The target was a bacterial RibD domain protein.

Target sequence: MNEAKRPYVVCHMVPSVDGRIVTTNWKLPPSALAEYERTAQTFDADAWMIGRISMEPYAGKARVPSRKVPHPIPRTDFIARRDAESYAIALDPSGKLTWKSSSIDEEHVITVLTEAVSDDYLAFLRSKGVSYLFGGKTDLNLKKVLEKLRKEFGIKKLLLEGGGKINGSFLDADLIDELSVLVAPIADGAMGTPALFDAREGKGPARHLKLVSFEKRRSDLVWLRYKLKR

Starting nanobody, numbered sequentially along the chain: EVQLVESGGRLVRTGGSLRLSCAASGRDVRIILAGWFRQAPGKEREVVAAISIRFGSPWHADFVKGRFTISRDNAKNTVYLQMNSLKPEDTAVYYCAADDSDREGDSEYNYWGQGTQVTVSS

Here is the predicted structure of the unmutated complex.
Amino acid sequence: MNEAKRPYVVCHMVPSVDGRIVTTNWKLPPSALAEYERTAQTFDADAWMIGRISMEPYAGKARVPSRKVPHPIPRTDFIARRDAESYAIALDPSGKLTWKSSSIDEEHVITVLTEAVSDDYLAFLRSKGVSYLFGGKTDLNLKKVLEKLRKEFGIKKLLLEGGGKINGSFLDADLIDELSVLVAPIADGAMGTPALFDAREGKGPARHLKLVSFEKRRSDLVWLRYKLKR
Amino acid sequence: EVQLVESGGRLVRTGGSLRLSCAASGRDVRIILAGWFRQAPGKEREVVAAISIRFGSPWHADFVKGRFTISRDNAKNTVYLQMNSLKPEDTAVYYCAADDSDREGDSEYNYWGQGTQVTVSS
Repeated sequence: MNEAKRPYVVCHMVPSVDGRIVTTNWKLPPSALAEYERTAQTFDADAWMIGRISMEPYAGKARVPSRKVPHPIPRTDFIARRDAESYAIALDPSGKLTWKSSSIDEEHVITVLTEAVSDDYLAFLRSKGVSYLFGGKTDLNLKKVLEKLRKEFGIKKLLLEGGGKINGSFLDADLIDELSVLVAPIADGAMGTPALFDAREGKGPARHLKLVSFEKRRSDLVWLRYKLKR
Repeated sequence: EVQLVESGGRLVRTGGSLRLSCAASGRDVRIILAGWFRQAPGKEREVVAAISIRFGSPWHADFVKGRFTISRDNAKNTVYLQMNSLKPEDTAVYYCAADDSDREGDSEYNYWGQGTQVTVSS
């Protein structure tokens, strides 16, 4: 009986033909973005995960109030809720997100932090009922984070939705099981903008893929699915 | 089953402002795309604006660009159309329309509201 220690990770993204992921100038119709969501939902994932910058539009803009914390808050994980049907996960190692609620569209929020965040920020998260996990002292150990997500929340399948540096870090750590790409009908051409995978300067090896399926979708999207070879 | 209910349509003077609301309800409601359409008497129904629900990315028809703004409040399952600088030619019945995540098919919009009348007087 060999139970998996971490979630199955599907990296689900909508890049341009040339692999860019900043959509600001693309003027995609809302129906194309809806198709991205429709295809994401076919995975029936227990959670979705993005980095801090990409999470800012969902988190709200409430100012984090200063709190008087009489004692240090232990750097142990805080599990506000374990019974949600699905979760929204932010990689926020420095604790920069502001939250007005413990959920996004009925999805319970989990933040992933380093231990370097302030006691005031942890008190704020507790006051909002937002769960948090520590992934390390000053840097995140992504494998440890994934193992905690599975153990503490029962997350068995995770959609990793970017950005490019987060995707690259997962790729370098060999933590992506499947790639699901909706290729947008866009030739971006902007030099220096984020790519689908922006690995750190560590020169990790390229990963080989096995094609699972391909489909033409609405709005001239092409949906490609690959599994990573192990 | 999804039900869409529009509200906010009324008589306003040229240059005025109005906000339309569209509330979605129903069990297992998972709207991914919403739009506002309008139909003036004797004319074909035309799209005014659309928005992806998760991303909040709006699209506006050229004839309303700069004057109308679509938005959404996912906590309330509600989509809005803020209408500014109204003109007599904006007079129409305004319809909310939506698509859910379960549909595979021919049309982008498979749920429609009953419509709300907007009248812009000189």

All structures and binding effects here were computed rather than measured, and may be mistaken.

## Candidate 1

The double mutation Ser101Asn/Ser107Trp, in the binder's CDR3, was predicted to be severely damaging. Ser101 had hydrogen-bonded to target Gln41, while Ser107 had only grazed target Arg218. The variant could not be placed reliably, and neither mutation could be blamed alone. The starting design remained the parent sequence.

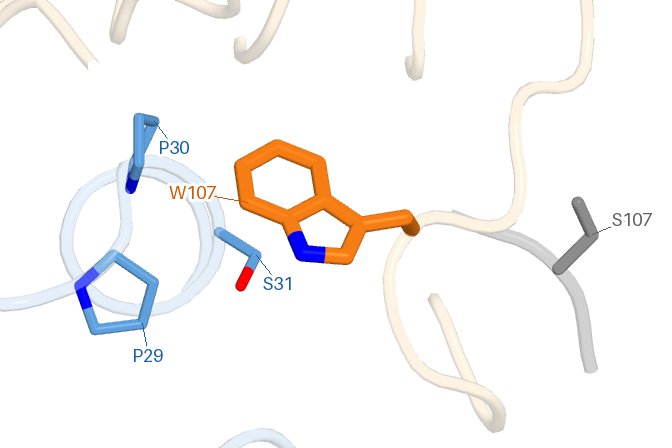
Ser107Trp, laid onto the earlier pose near target Pro29, Pro30 and Ser31, with the old side chain gray, the new one orange and target residues blue. Each close-up shows one of several predicted models, with close polar atoms joined by dashes; the text counts only contacts that most of the models share.

## Candidate 2

With Arg54Tyr in CDR2, the nanobody was expected to be a much weaker binder. Arg54 had rested against target Glu37 and formed salt bridges with both Glu37 and Glu161. No dependable pose emerged for tyrosine, probably because a neutral ring could not replace a positive charge between two acids.

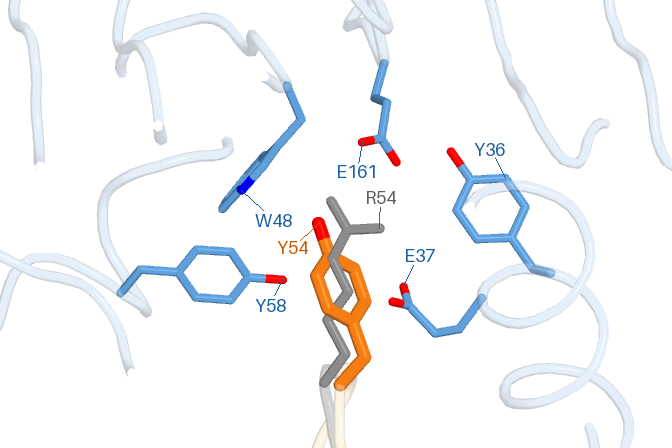
Arg54Tyr among target Tyr36, Glu37, Trp48, Tyr58 and Glu161.

## Candidate 3

Arg103Asn, in CDR3, improved the modelled interface. The backbone here kept its hydrogen bond to target Arg38 and added one to target Arg218, while binder Arg30 gained a salt bridge with target Glu37. Removing a positive charge near two target arginines may have let the loop settle against them. This variant became the parent sequence.

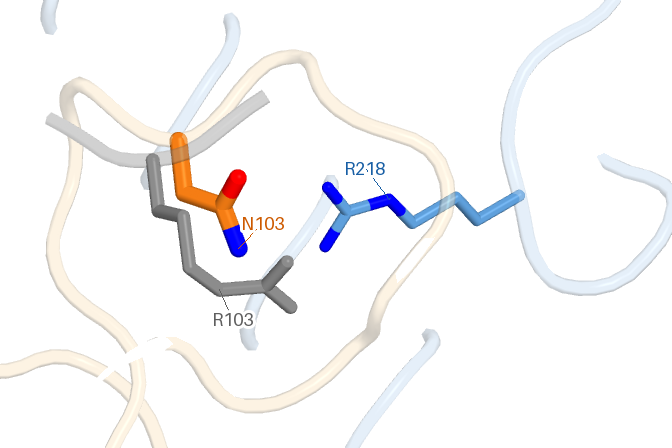
Arg103Asn beside target Arg218.

## Candidate 4

Next door, Glu104Arg was predicted to be tolerated, with no real gain or loss. The glutamate's salt bridge to target Arg217 gave way to a glancing contact with Arg218, and binder Ser101 stopped packing against target Gln41. That bridge therefore seemed dispensable. The parent sequence stayed as it was.

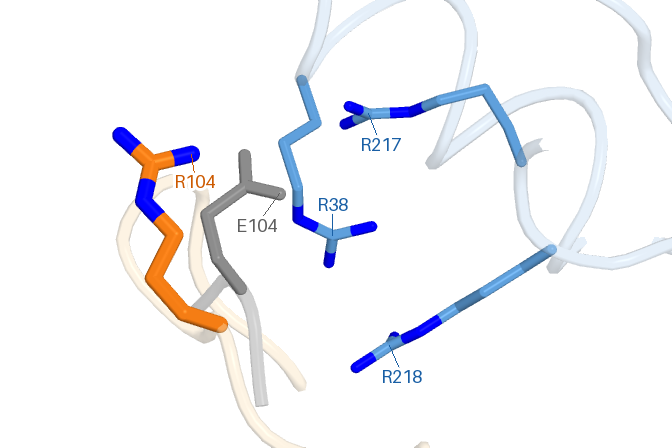
Glu104Arg with target Arg38, Arg217 and Arg218.

## Candidate 5

The calculation strongly disfavored Arg54Asn in CDR2. The parent's salt bridges to target Glu37 and Glu161 came from a long, charged side chain. Asparagine, though polar, was presumably too short and too neutral to stand in, and the binding mode became uncertain.

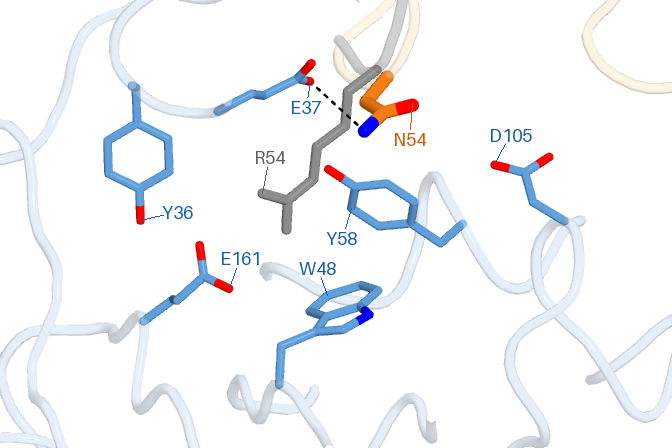
Arg54Asn with target Tyr36, Glu37, Asp105 and Glu161.

## Candidate 6

In CDR1, Ile32Thr/Leu33Lys was predicted to destabilize the complex greatly. Both original side chains had lain along a target helix, binder Ile32 against Ala34, Glu37 and Arg38, and binder Leu33 against Pro30, Ser31 and Ala34. Making this nonpolar pair polar may have spoiled the fit, but there was no trustworthy structure, and the two effects could not be separated.

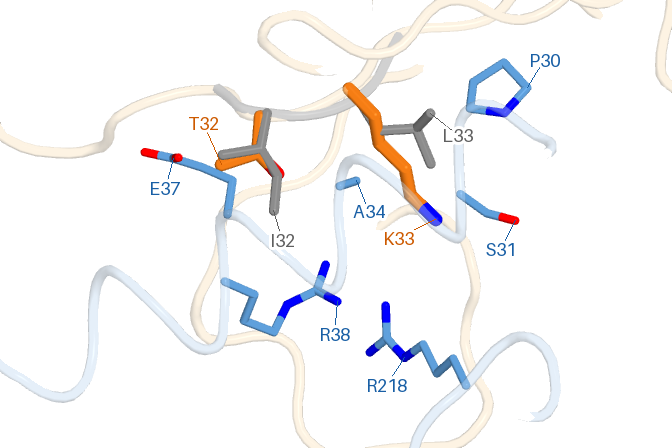
Ile32Thr/Leu33Lys, laid onto the earlier pose, with target Pro30, Ser31, Ala34, Glu37 and Arg38.

## Candidate 7

The modelled interface deteriorated sharply with the binder mutation Leu33Tyr. Leucine had fitted against target Pro30, Ser31 and Ala34, whereas the tyrosine variant found no convincing placement. A likely reading was that this stretch of helix left too little room for a rigid ring and its hydroxyl.

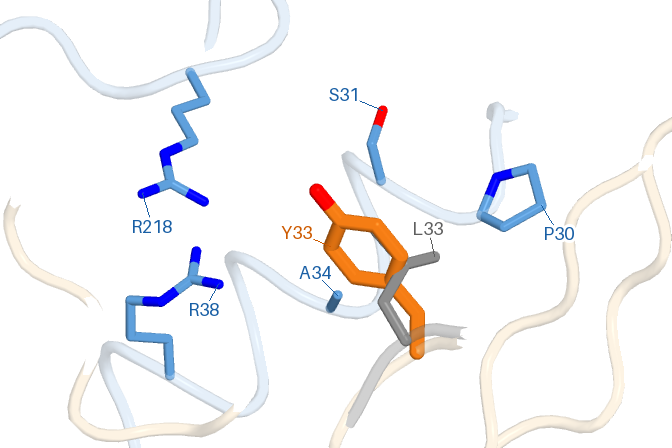
Leu33Tyr, laid onto the earlier pose, near target Pro30, Ser31 and Ala34.

## Candidate 8

Arg30Ser/Leu33Phe, also in CDR1, was expected to give a far weaker binder. Arg30 had bridged to target Glu37 and Glu107 and leaned on Gln41, and binder Leu33 had covered target Pro30, Ser31 and Ala34. The new pose was unreliable. A poor aromatic fit would have echoed the tyrosine result, but losing the arginine could also have contributed.

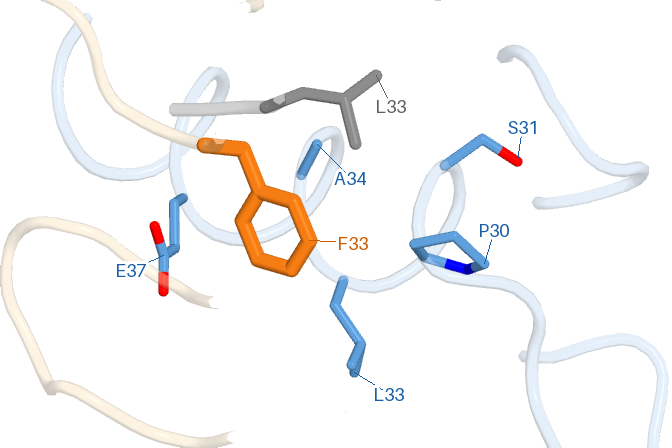
Binder Leu33Phe facing target Pro30, Ser31, Leu33, Ala34 and Glu37.

## Candidate 9

Ile32Asp was heavily disfavored by the calculation. The binder's isoleucine had nestled against target Ala34, Glu37 and Arg38. Aspartate would have removed nonpolar surface and brought a negative charge close to Glu37, although no credible pose was available to check this.

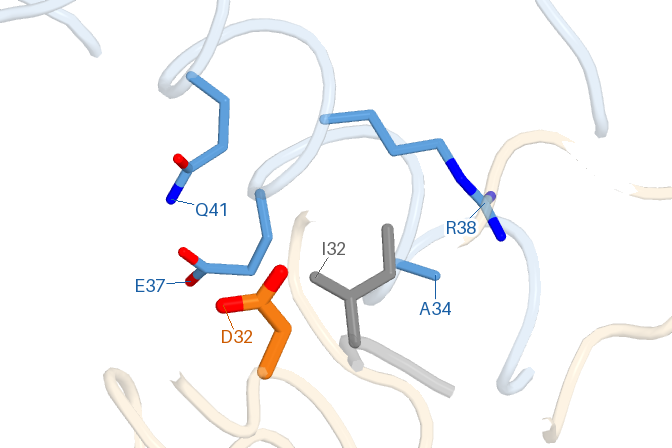
Ile32Asp with target Ala34, Glu37, Arg38 and Gln41.

## Candidate 10

Back in CDR2, Arg54Met was predicted to be damaging, though less so than tyrosine or asparagine. Methionine packed against target Glu37, and binder Asp100 gained a backbone hydrogen bond to target Arg38, but the salt bridges to Glu37 and Glu161 were gone. A long, flexible chain apparently mimicked arginine's stalk without making up for its charge.

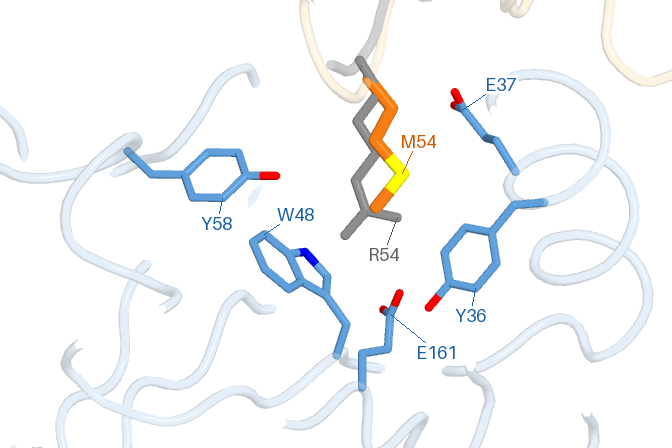
Arg54Met among target Tyr36, Glu37, Trp48, Tyr58 and Glu161.

## Candidate 11

Asp99Asn, in CDR3, was predicted to destabilize the complex. Aspartate had formed salt bridges with target Arg38 and Arg218, which asparagine only brushed. Binder Arg30 also lost its bridges to target Glu37 and Glu107, while binder Asp106 gained a backbone hydrogen bond to Arg218. Since the side chain hardly changed in shape, the missing charge was the likeliest cause.

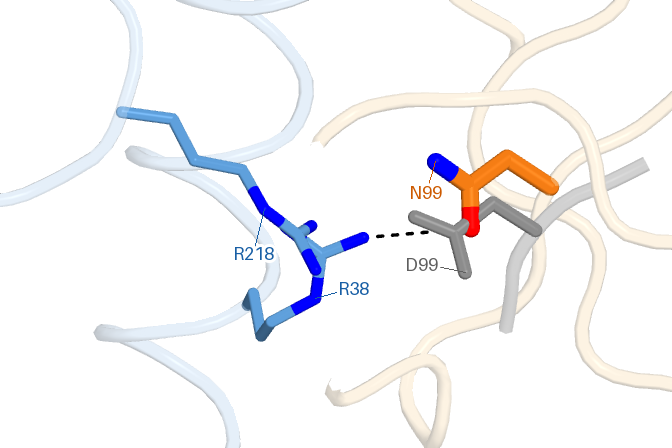
Asp99Asn beside target Arg38 and Arg218.

## Candidate 12

With Ser57Asp/Asp99Leu, spanning CDR2 and CDR3, the modelled interface deteriorated. Position 57 stayed peripheral, trading faint contacts with target Pro30 and Leu33 for faint ones with target Thr23 and Leu33. At position 99, the bridges to target Arg38 and Arg218 vanished, and leucine merely skimmed Ala34 and Arg38.

Binder Ile32 also lost its packing on Arg38, Asn103 its hydrogen bond to Arg218, and Glu104 its bridge to target Arg217, although binder Arg54 gained packing on target Glu37. Given the previous candidate, losing Asp99 was a plausible cause, but Ser57Asp was not tested alone.

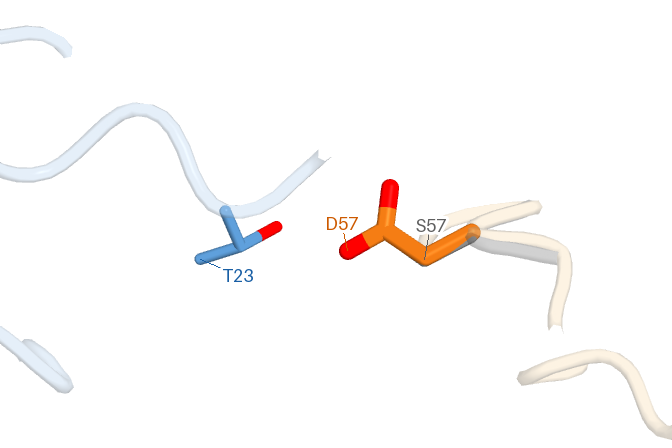
Ser57Asp near target Thr23, with the old binder laid onto the new pose.

## Candidate 13

Arg54Asp was predicted to be highly damaging. Where the binder's arginine had paired with target Glu37 and Glu161, aspartate would have introduced a third acid. Repulsion on top of the lost salt bridges was the natural inference, though the complex could not be modelled with confidence.

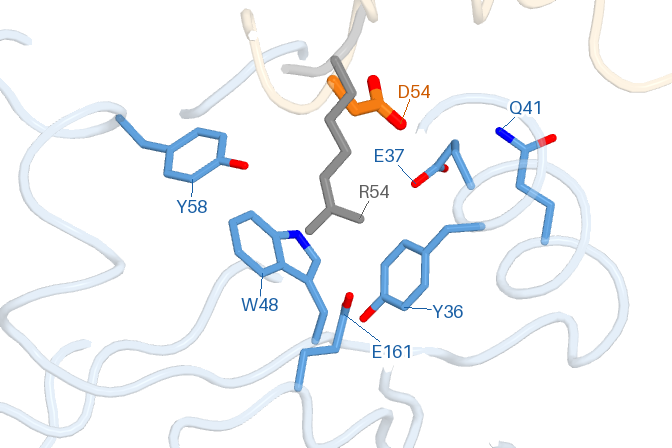
Arg54Asp with target Tyr36, Glu37, Gln41 and Glu161.

## Candidate 14

Ser52Asp, in CDR2, was favored by the calculation. Aspartate sat against target Pro30 and Leu33, just as serine had. Elsewhere, binder Asp100 gained a backbone hydrogen bond to target Arg38, and binder Arg30 lost its bridges to target Glu37 and Glu107. These contacts did not clearly explain the gain. Ser52Asp joined Arg103Asn in the parent sequence.

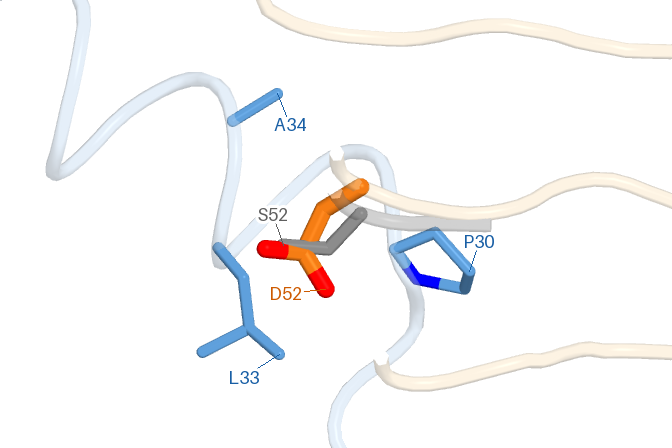
Ser52Asp with target Pro30, Leu33 and Ala34.

## Candidate 15

Arg30Lys/Ser101Val, spanning CDR1 and CDR3, was predicted to be advantageous. Lysine kept arginine's packing against target Gln41 and restored a salt bridge to target Glu37. Valine gave up serine's hydrogen bond to Gln41 but still lay against it, and added packing and a backbone hydrogen bond with target Arg38. Framework Asn74 of the binder also gained packing on target Asp105.

The recovered charge pair, the added nonpolar contact or both could have been responsible. Both mutations were carried into the parent sequence.

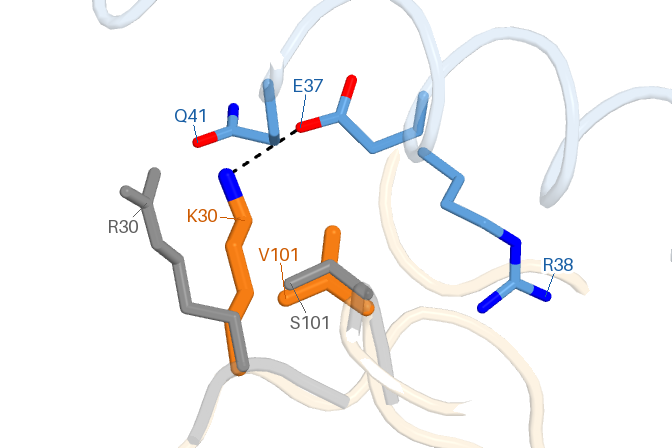
Arg30Lys/Ser101Val with target Glu37, Arg38 and Gln41.

## Candidate 16

Trp59Tyr, in CDR2, left the modelled interface essentially unchanged. Tyrosine rested on target Pro30 as tryptophan had, suggesting that either aromatic face could cover the proline ring. The parent sequence kept its tryptophan.

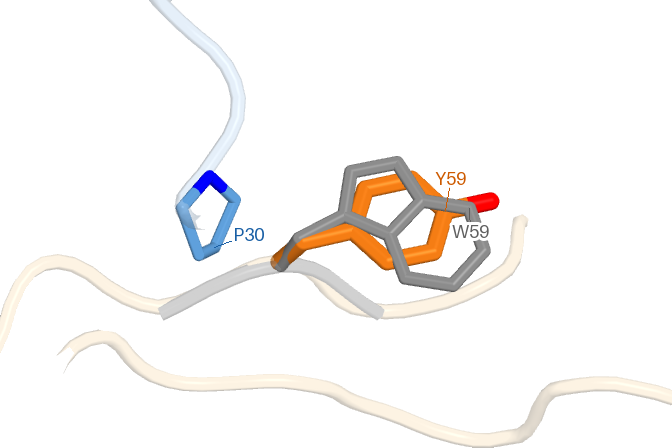
Trp59Tyr beside target Pro30.

## The resulting design

The best design overall carried Arg30Lys/Ser52Asp/Ser101Val/Arg103Asn. It was expected to be a much stronger binder than the starting nanobody, and its interface was modelled with confidence.

Final sequence: EVQLVESGGRLVRTGGSLRLSCAASGRDVKIILAGWFRQAPGKEREVVAAIDIRFGSPWHADFVKGRFTISRDNAKNTVYLQMNSLKPEDTAVYYCAADDVDNEGDSEYNYWGQGTQVTVSS

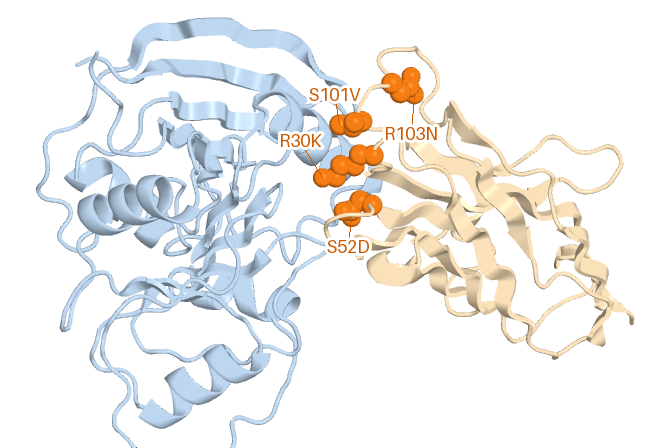
The whole final complex, with the target pale blue, the binder pale orange and side chains that differ from the start as orange spheres.

## What the predictions favored

The predictions favored a binder that matched two oppositely charged patches. Binder Arg54 met target Glu37 and Glu161, and every replacement tried was disfavored. Binder Asp99 met target Arg38 and Arg218, and both candidates that neutralized it fell behind. By contrast, the bridge from binder Glu104 to target Arg217 appeared optional.

Along the target helix from Pro30 to Arg38, the calculation preferred the aliphatic Ile32 and Leu33 on the binder. Tryptophan or tyrosine at position 59 served to cover target Pro30, while binder Phe55, never varied, lay on target Leu33 and Tyr36. Neutral asparagine was favored over arginine at 103, where the CDR3 backbone hydrogen-bonded to the target's arginines. Binder Lys30 and Val101 were favored as a pair, and Asp52 for reasons that remained unclear.

The changes to avoid, by these predictions, were removing the charge at binder position 54 or 99, placing an acid at 32, making 32 and 33 polar together, and crowding position 33 with an aromatic side chain such as tyrosine.